Side-chain swaps in a nanobody against a Nocardia integrase domain

The target is a phage integrase SAM-like domain-containing protein from Nocardia, possibly just one domain of it.

Target sequence: MAGLIDRVGIDEALKVVETEQEAEFGTVLLVEWLTKYVNSLTGVQDDGRRKYLAYIRNDIIPFFGERAPLDAVTQDTDAAWIVYLQQDKGNAPKTISDKHAILSAMLRAAVEQRPVPLLPYNPCAGMRLPRHDWA

Starting nanobody, numbered sequentially rather than by an antibody scheme: QVQLQESGGGLVQAGGSLRLSCAASGITFSGGILAWYRQTPGKQRERIAIITPSGVTEYVDSVKGRFTISRDDAKNTMYLQMNSLIPEDTAVYYCNLRVLVSGRLEEFWGRGTQVTVSS

Predicted complex (target, then binder):
Amino acid sequence: MAGLIDRVGIDEALKVVETEQEAEFGTVLLVEWLTKYVNSLTGVQDDGRRKYLAYIRNDIIPFFGERAPLDAVTQDTDAAWIVYLQQDKGNAPKTISDKHAILSAMLRAAVEQRPVPLLPYNPCAGMRLPRHDWA
Amino acid sequence: QVQLQESGGGLVQAGGSLRLSCAASGITFSGGILAWYRQTPGKQRERIAIITPSGVTEYVDSVKGRFTISRDDAKNTMYLQMNSLIPEDTAVYYCNLRVLVSGRLEEFWGRGTQVTVSS
Repeated sequence: MAGLIDRVGIDEALKVVETEQEAEFGTVLLVEWLTKYVNSLTGVQDDGRRKYLAYIRNDIIPFFGERAPLDAVTQDTDAAWIVYLQQDKGNAPKTISDKHAILSAMLRAAVEQRPVPLLPYNPCAGMRLPRHDWA
Repeated sequence: QVQLQESGGGLVQAGGSLRLSCAASGITFSGGILAWYRQTPGKQRERIAIITPSGVTEYVDSVKGRFTISRDDAKNTMYLQMNSLIPEDTAVYYCNLRVLVSGRLEEFWGRGTQVTVSS
């Protein structure tokens, strides 16, 4: 009886830690992380930085929302964002690819944060972008 | 087979309210862009409200402040709350889903539900 209680208590403590880590993944706002990432880039000229900041303001945040947490970006919402860029913004495939590449890079950086990652995985990785893909 | 089914339409007096629902089978709303359209005879179908997967909404001016689009992805259902209805809101209302499946844009429509606003 006592040994079983000890093991159950340990399991509950581990579950609490996992829950807190998952909550940490959702506490940083998407707009705050993306802006911090772009402003921290080295080797980017001023016009490139302004372009990425414009992508955040004009293409990313209008779709995901100013109050969206990082984990609001999922494989499904990334796919919906691609639809939005194509259909509602009228973007050509290359423009969609450029915008998606920077969002993916920003989220990859969030996965790579230390000592604790801001995301557990990059939801944009391996996303199939629109092109002439005939059935 | 993918099907979108609207419900909640009907006859209502001016100043009244209606709540439209759209339920889907054969596909999930989760991750999709949802919209309501309406059409009156002799006019083009008009998108009146859109909601993103994250819940960001946009409305045409004629319904702002009176209509509210919402989604409940757990129930695979979208809603349109219509308040302060006027006779000009009389139309067939259509549910719309846009989603990317394996790199292809798919668009699905409901059959429509009639809303009639009487004086």

Everything said here about structure and binding comes from computational prediction, not measurement.

Against the target, the Ile50Val variant is predicted to perform far worse than the starting nanobody, which remains the working design. Ile50, in the binder's CDR2, only grazes the target's Asp88, yet with valine the complex has no reliable pose. So faint a contact hardly explains that; the missing methyl group may help support the binder's own surface.

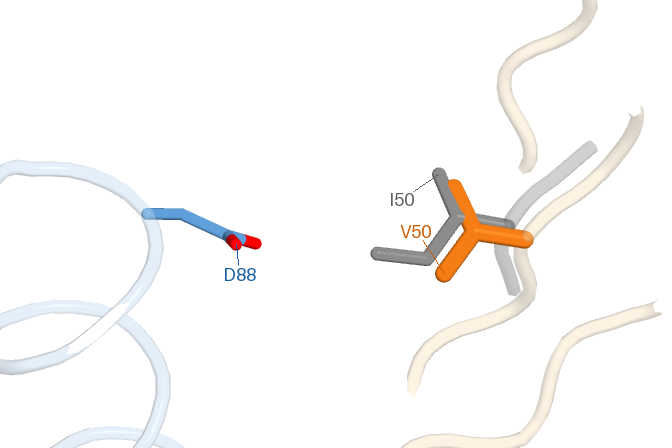
Ile50Val beside the target's Asp88, with the old side chain in gray, the new one in orange and target residues in blue. Throughout, dashed lines are the polar contacts of just the one model drawn; only those that persist from model to model count as bonds in the text.

Given Leu105Tyr, the next design is expected to fall far short of the working design. Leu105, in CDR3, rests against the target's Val83 and Gln87, and with tyrosine no convincing complex forms. A rigid aromatic ring is probably too bulky for a spot that suits a compact aliphatic side chain. Leucine stays.

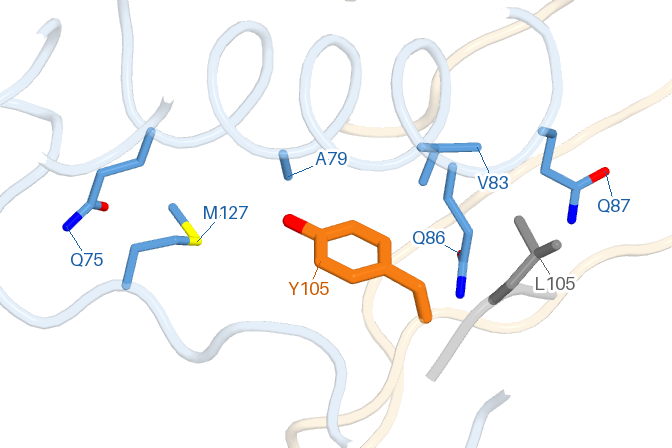
Leu105Tyr among the target's Gln75, Ala79, Val83, Gln86, Gln87 and Met127.

Next to the working design, the Ile33Val variant is predicted to bind much more weakly, and it is dropped. Ile33 in CDR1 sits on a hydrophobic patch made by the target's Phe63, Ala80, Val83 and Tyr84. Valine keeps the branching but has less reach, and the binder finds no dependable placement. The patch seems to need isoleucine's particular shape.

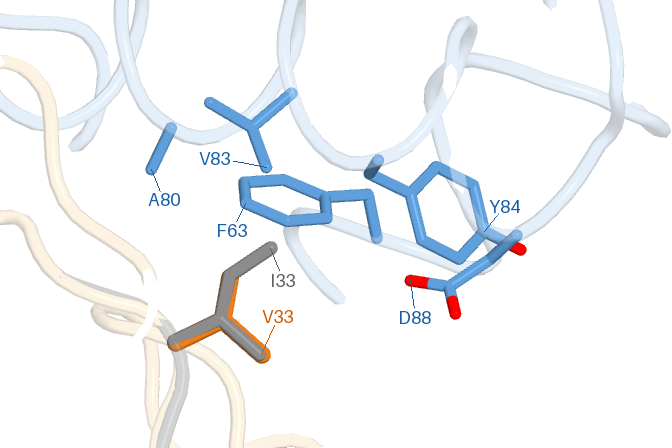
Ile33Val, with the variant laid onto the earlier design's pose, near the target's Phe63, Ala80, Val83, Tyr84 and Asp88.

Arg98Ser renders the binder far less potent in the prediction. Arg98 in CDR3 lies along the target's Gln87 and forms a salt bridge with its Asp88. Serine has neither the length nor the charge to do that, which plausibly explains why the pose becomes uncertain. Arginine is kept.

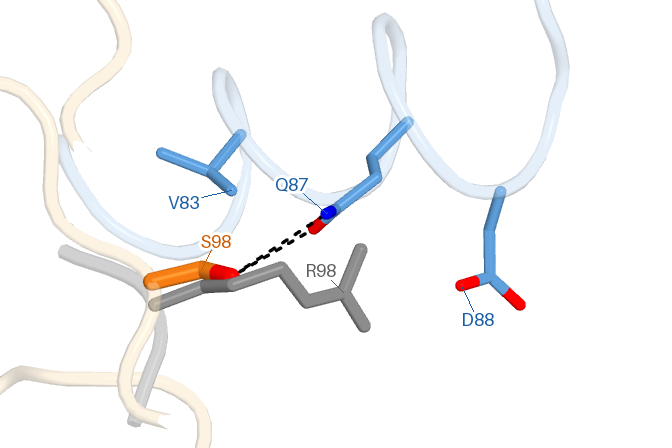
Arg98Ser with the target's Val83, Gln87 and Asp88.

Modeling suggests that with Leu100Ile the binder gains a great deal of affinity, and this becomes the working design. Leucine at this CDR3 position contacts the target's Ala79, Ile82 and Val83, whereas isoleucine, branching closer to the backbone, meets Ala79 and Ala80. CDR2 engages more closely too: Ile50 settles against the target's Asp88, Val56 reaches its Pro62, and Ser54 hydrogen-bonds to the backbone of its Phe63. In exchange, the binder's Pro53 leaves the target's Ala80, and Leu105 leaves Gln87. I read this as a better seating of the whole binder once leucine is out of the way.

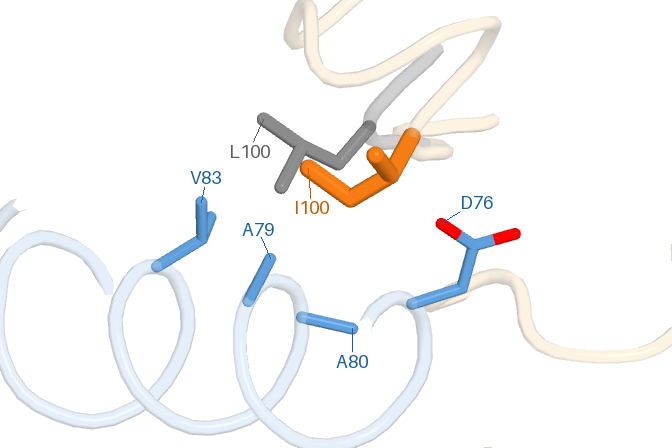
Leu100Ile, with the old binder laid onto the new pose, beside the target's Asp76, Ala79, Ala80 and Val83.

Swap in Thr52Val and the nanobody ends up a stronger predicted binder, so valine is carried forward alongside Ile100. Thr52 in CDR2 lies against the target's Phe63 and Tyr84 and hydrogen-bonds to the backbone of its Pro62. Valine, nearly the same shape, gives up that bond but keeps the aromatic contacts, while the binder's Ser54 gains a backbone-to-backbone hydrogen bond with Phe63. Next to these rings, a methyl group is apparently worth more than a hydroxyl, which is costly to strip of water.

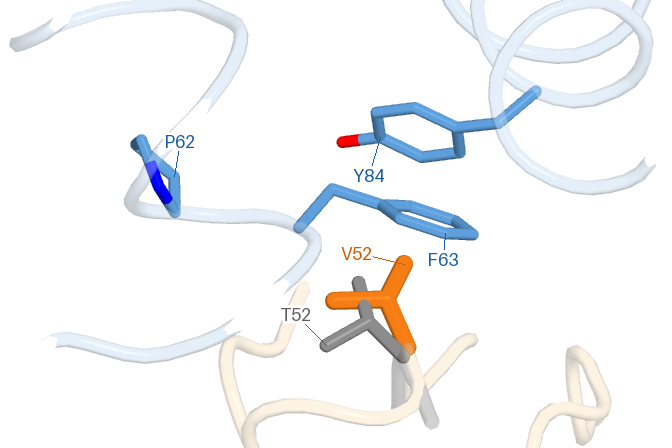
Thr52Val with the target's Pro62, Phe63 and Tyr84.

Against the target, the Ser54Val variant performs worse than the working design in the model and is set aside. Ser54 in CDR2 hydrogen-bonds to the backbone of the target's Pro62 and Phe63 and nestles against Phe63 and Phe64. Valine makes none of those bonds, touching Phe64 and Thr77 instead, and the pose shifts. The binder's Ile33 trades the target's Phe63 for Ala80 and Val83, and Pro53 regains Ala80, while Ile50 loses Asp88 and Val52 loses Tyr84. A small polar residue here seems to hold CDR2 in register.

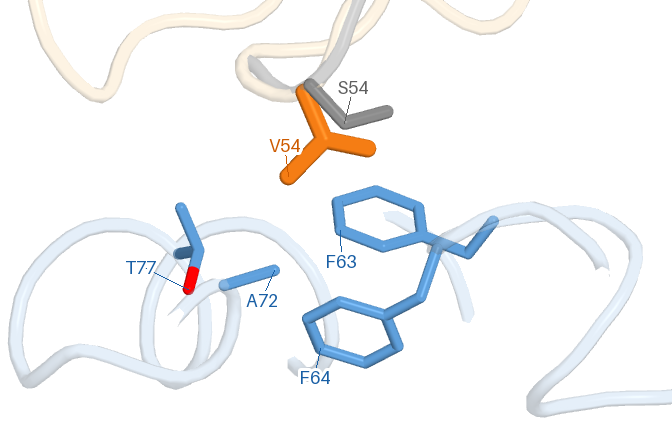
Ser54Val, with the old binder laid onto the new pose, near the target's Phe63, Phe64, Ala72 and Thr77.

Given Ile50Lys, the variant is expected to trail the working design by a wide margin. Ile50 now leans on the target's Asp88, and lysine could in principle pair with that carboxylate, but no trustworthy pose emerges. The binder's Arg47 and Arg98 have paired with Asp88 from the start, so another positive charge may have little to offer. Taken with the valine result, this suggests that isoleucine's hydrophobic bulk matters, and it stays.

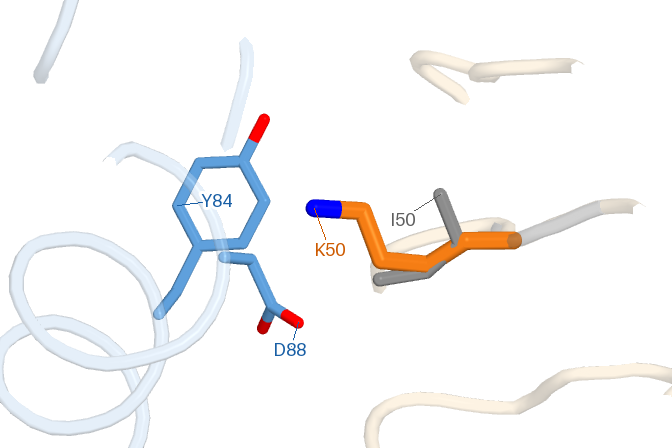
Ile50Lys, with the variant laid onto the earlier design's pose, beside the target's Tyr84 and Asp88.

Next to the working design, the Pro53Tyr variant is computed to bind far worse and is not kept. Pro53 in CDR2 sits against the target's Phe63. Tyrosine, for all its size, only brushes that ring, and the binder's Ile100 loses a contact with the target's Asp76. Proline probably both fits the space and stiffens the turn between Val52 and Ser54.

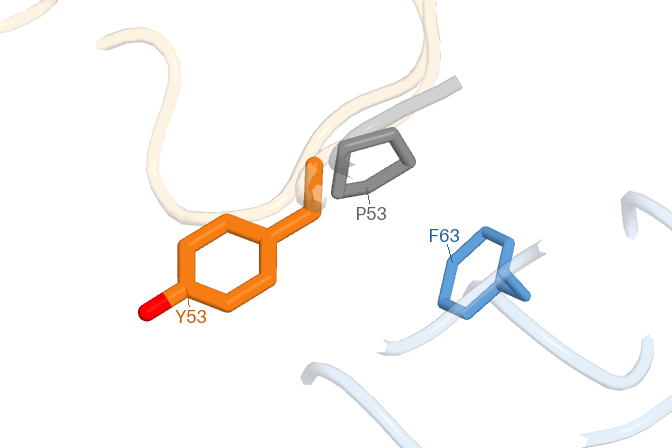
Pro53Tyr beside the target's Phe63.

Gly31Ser renders the binder less potent by prediction, so glycine remains. This CDR1 glycine lies just within reach of the target's Ala80, and serine makes only glancing contact with Thr77 and Ala80. The contacts don't explain the loss, though the loop may rely on glycine's backbone freedom.

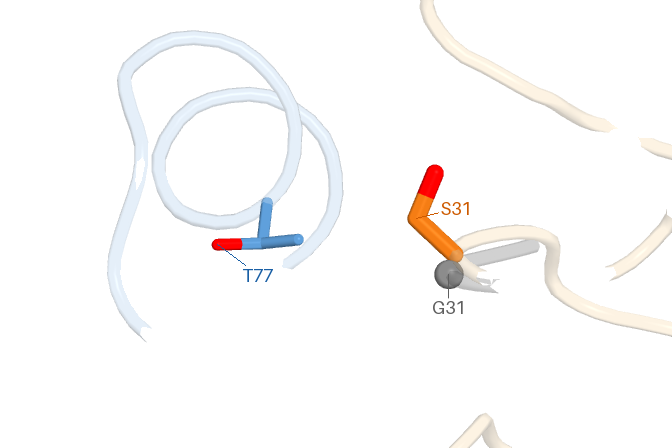
Gly31Ser near the target's Thr77.

Modeling suggests that with Ser102Arg the binder roughly retains its affinity, and the working design is unchanged. Ser102 in CDR3 skims the target's Asp76, while arginine makes no lasting contact with the target at all. The long side chain probably stays in solvent, so having an acidic residue nearby does not guarantee a salt bridge.

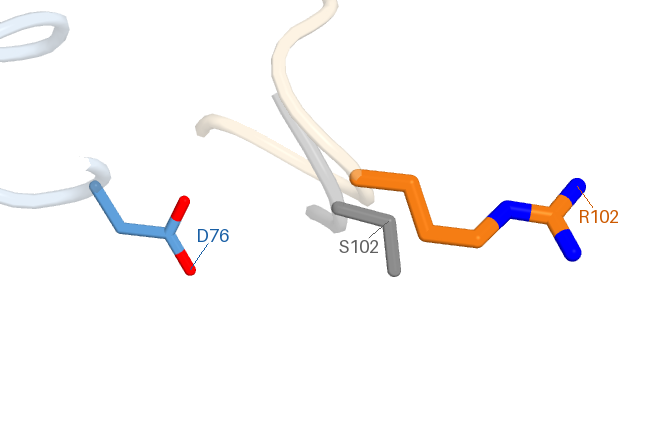
Ser102Arg near the target's Asp76.

Swap in Ile100Ala and the design ends up a stronger binder in the model, taking over as the working design with Val52 retained. Isoleucine contacts the target's Asp76, Ala79 and Ala80. Alanine keeps only Asp76, but the backbone of the binder's Ser102 now hydrogen-bonds to that aspartate. Trimming the side chain likely lets CDR3 draw closer to the target's helix, which appears to outweigh the lost hydrophobic contact.

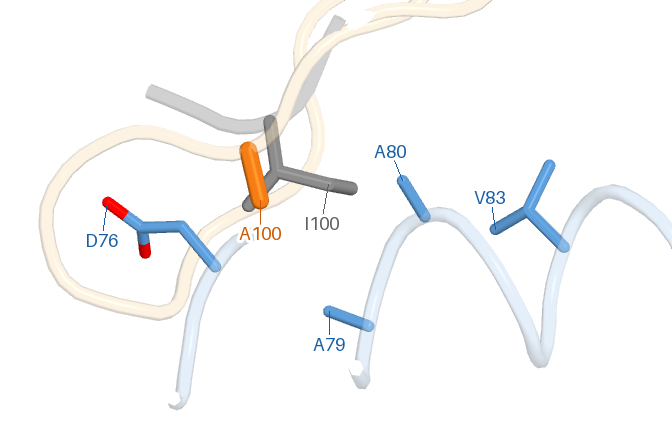
Ile100Ala with the target's Asp76, Ala79, Ala80 and Val83.

Against the target, the Leu105Trp variant is predicted to perform much worse than the working design, and leucine is retained. Both side chains contact the target's Val83, so the contacts alone do not account for the drop. The indole finds no new partner, and as with tyrosine, I suspect a large ring is awkward to accommodate here.

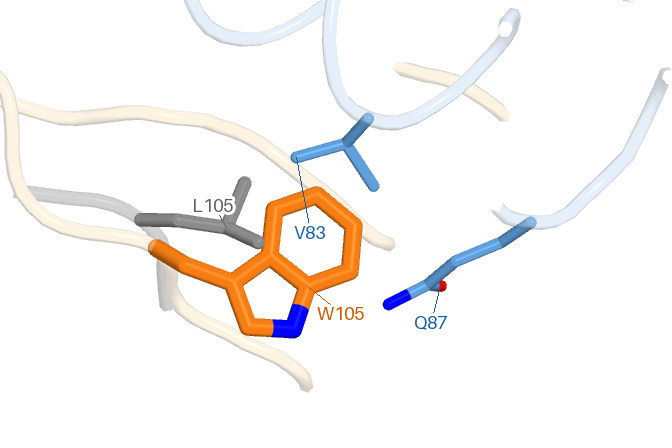
Leu105Trp beside the target's Val83 and Gln87.

Given Ala100Leu, which restores the original residue, the variant is expected to fall well behind the working design. Leucine gives up alanine's contact with the target's Asp76 and returns to Ala79, Ile82 and Val83, and the binder's Ile33 also picks up Val83. But Ile50 comes off the target's Asp88, and Ser54 exchanges its bond to the Pro62 backbone and its backbone-to-backbone bond with Phe63 for a different hydrogen bond to the Phe63 backbone. Leucine again seems to buy local packing at the expense of CDR2's seating, so alanine stays.

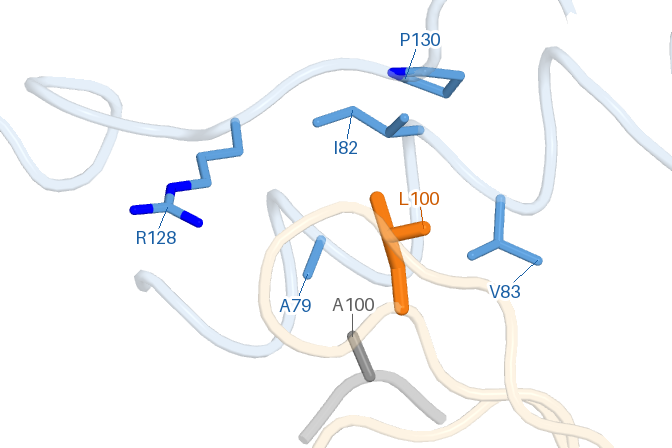
Ala100Leu, with the old binder laid onto the new pose, among the target's Ala79, Ile82, Val83, Arg128 and Pro130.

Next to the working design, the Val52Thr variant, another reversion, is predicted to bind far more weakly. Valine touches the target's Phe63 and Tyr84. Threonine keeps Phe63 and hydrogen-bonds to its backbone but loses Tyr84, and the salt bridge between the binder's Glu58 and the target's Lys89 disappears. Valine stays, and its advantage with either isoleucine or alanine at position 100 argues that this site prefers a nonpolar group.

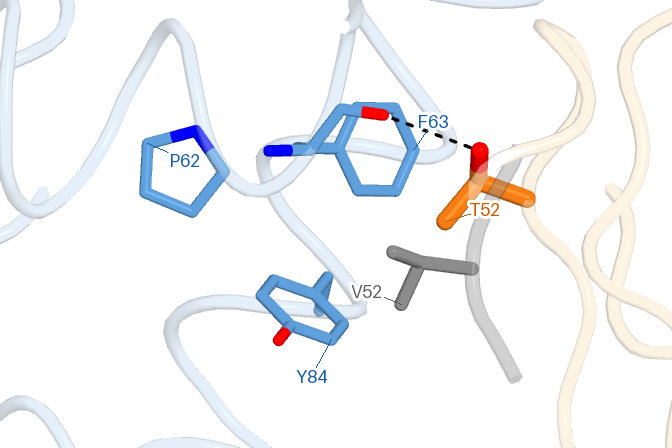
Val52Thr with the target's Pro62, Phe63 and Tyr84.

Ile33Leu renders the binder much less potent in the prediction and is not adopted. Leucine contacts the target's Phe63 and Tyr84 just as isoleucine does, and the binder's framework residue Arg47 even gains some packing against the target's Asp88. The contacts offer no explanation. Since valine also fares badly, the site probably depends on isoleucine's combination of length and branching.

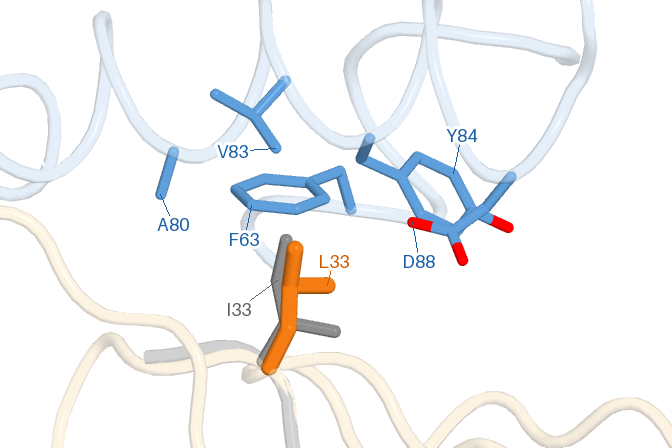
Ile33Leu with the target's Phe63, Ala80, Val83, Tyr84 and Asp88.

The best design overall carries Thr52Val and Leu100Ala. It is predicted to bind far better than the starting nanobody, with a confidently modeled interface.

Final sequence: QVQLQESGGGLVQAGGSLRLSCAASGITFSGGILAWYRQTPGKQRERIAIIVPSGVTEYVDSVKGRFTISRDDAKNTMYLQMNSLIPEDTAVYYCNLRVAVSGRLEEFWGRGTQVTVSS

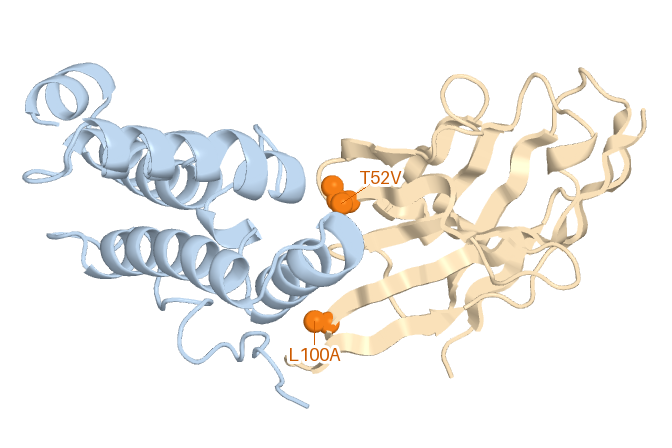
The whole final complex, with the target in pale blue, the binder in pale orange and the side chains that differ from the start as orange spheres.

What the predictions favor is a binder that covers the target's Phe63 and Tyr84 with closely fitted nonpolar side chains: isoleucine at 33, isoleucine at 50 (which also meets Asp88), valine at 52 and proline at 53. Beside them, a small polar Ser54 bonds to the backbone of the target's Pro62 and Phe63, and Val56 rests on Pro62. Charged residues hold the neighboring polar surface. The binder's Arg47 and Arg98 pair with the target's Asp88, Arg98 also bonds to Gln87, and Glu58 engages Tyr84 and Lys89, although of these only Arg98 was tested by a swap.

In CDR3 the predictions favor little bulk at position 100, where alanine appears to let the backbone of Ser102 and Gly103 reach the target's Asp76, and leucine at 105 against its Val83. They disfavor leucine at 100, aromatic rings at 53 or 105, threonine at 52, valine at 54, and serine at 31 or 98. Even conservative changes to Ile33 or Ile50 are best avoided, and added positive charge near the target's aspartates is predicted to be neutral at 102 and very costly at 50.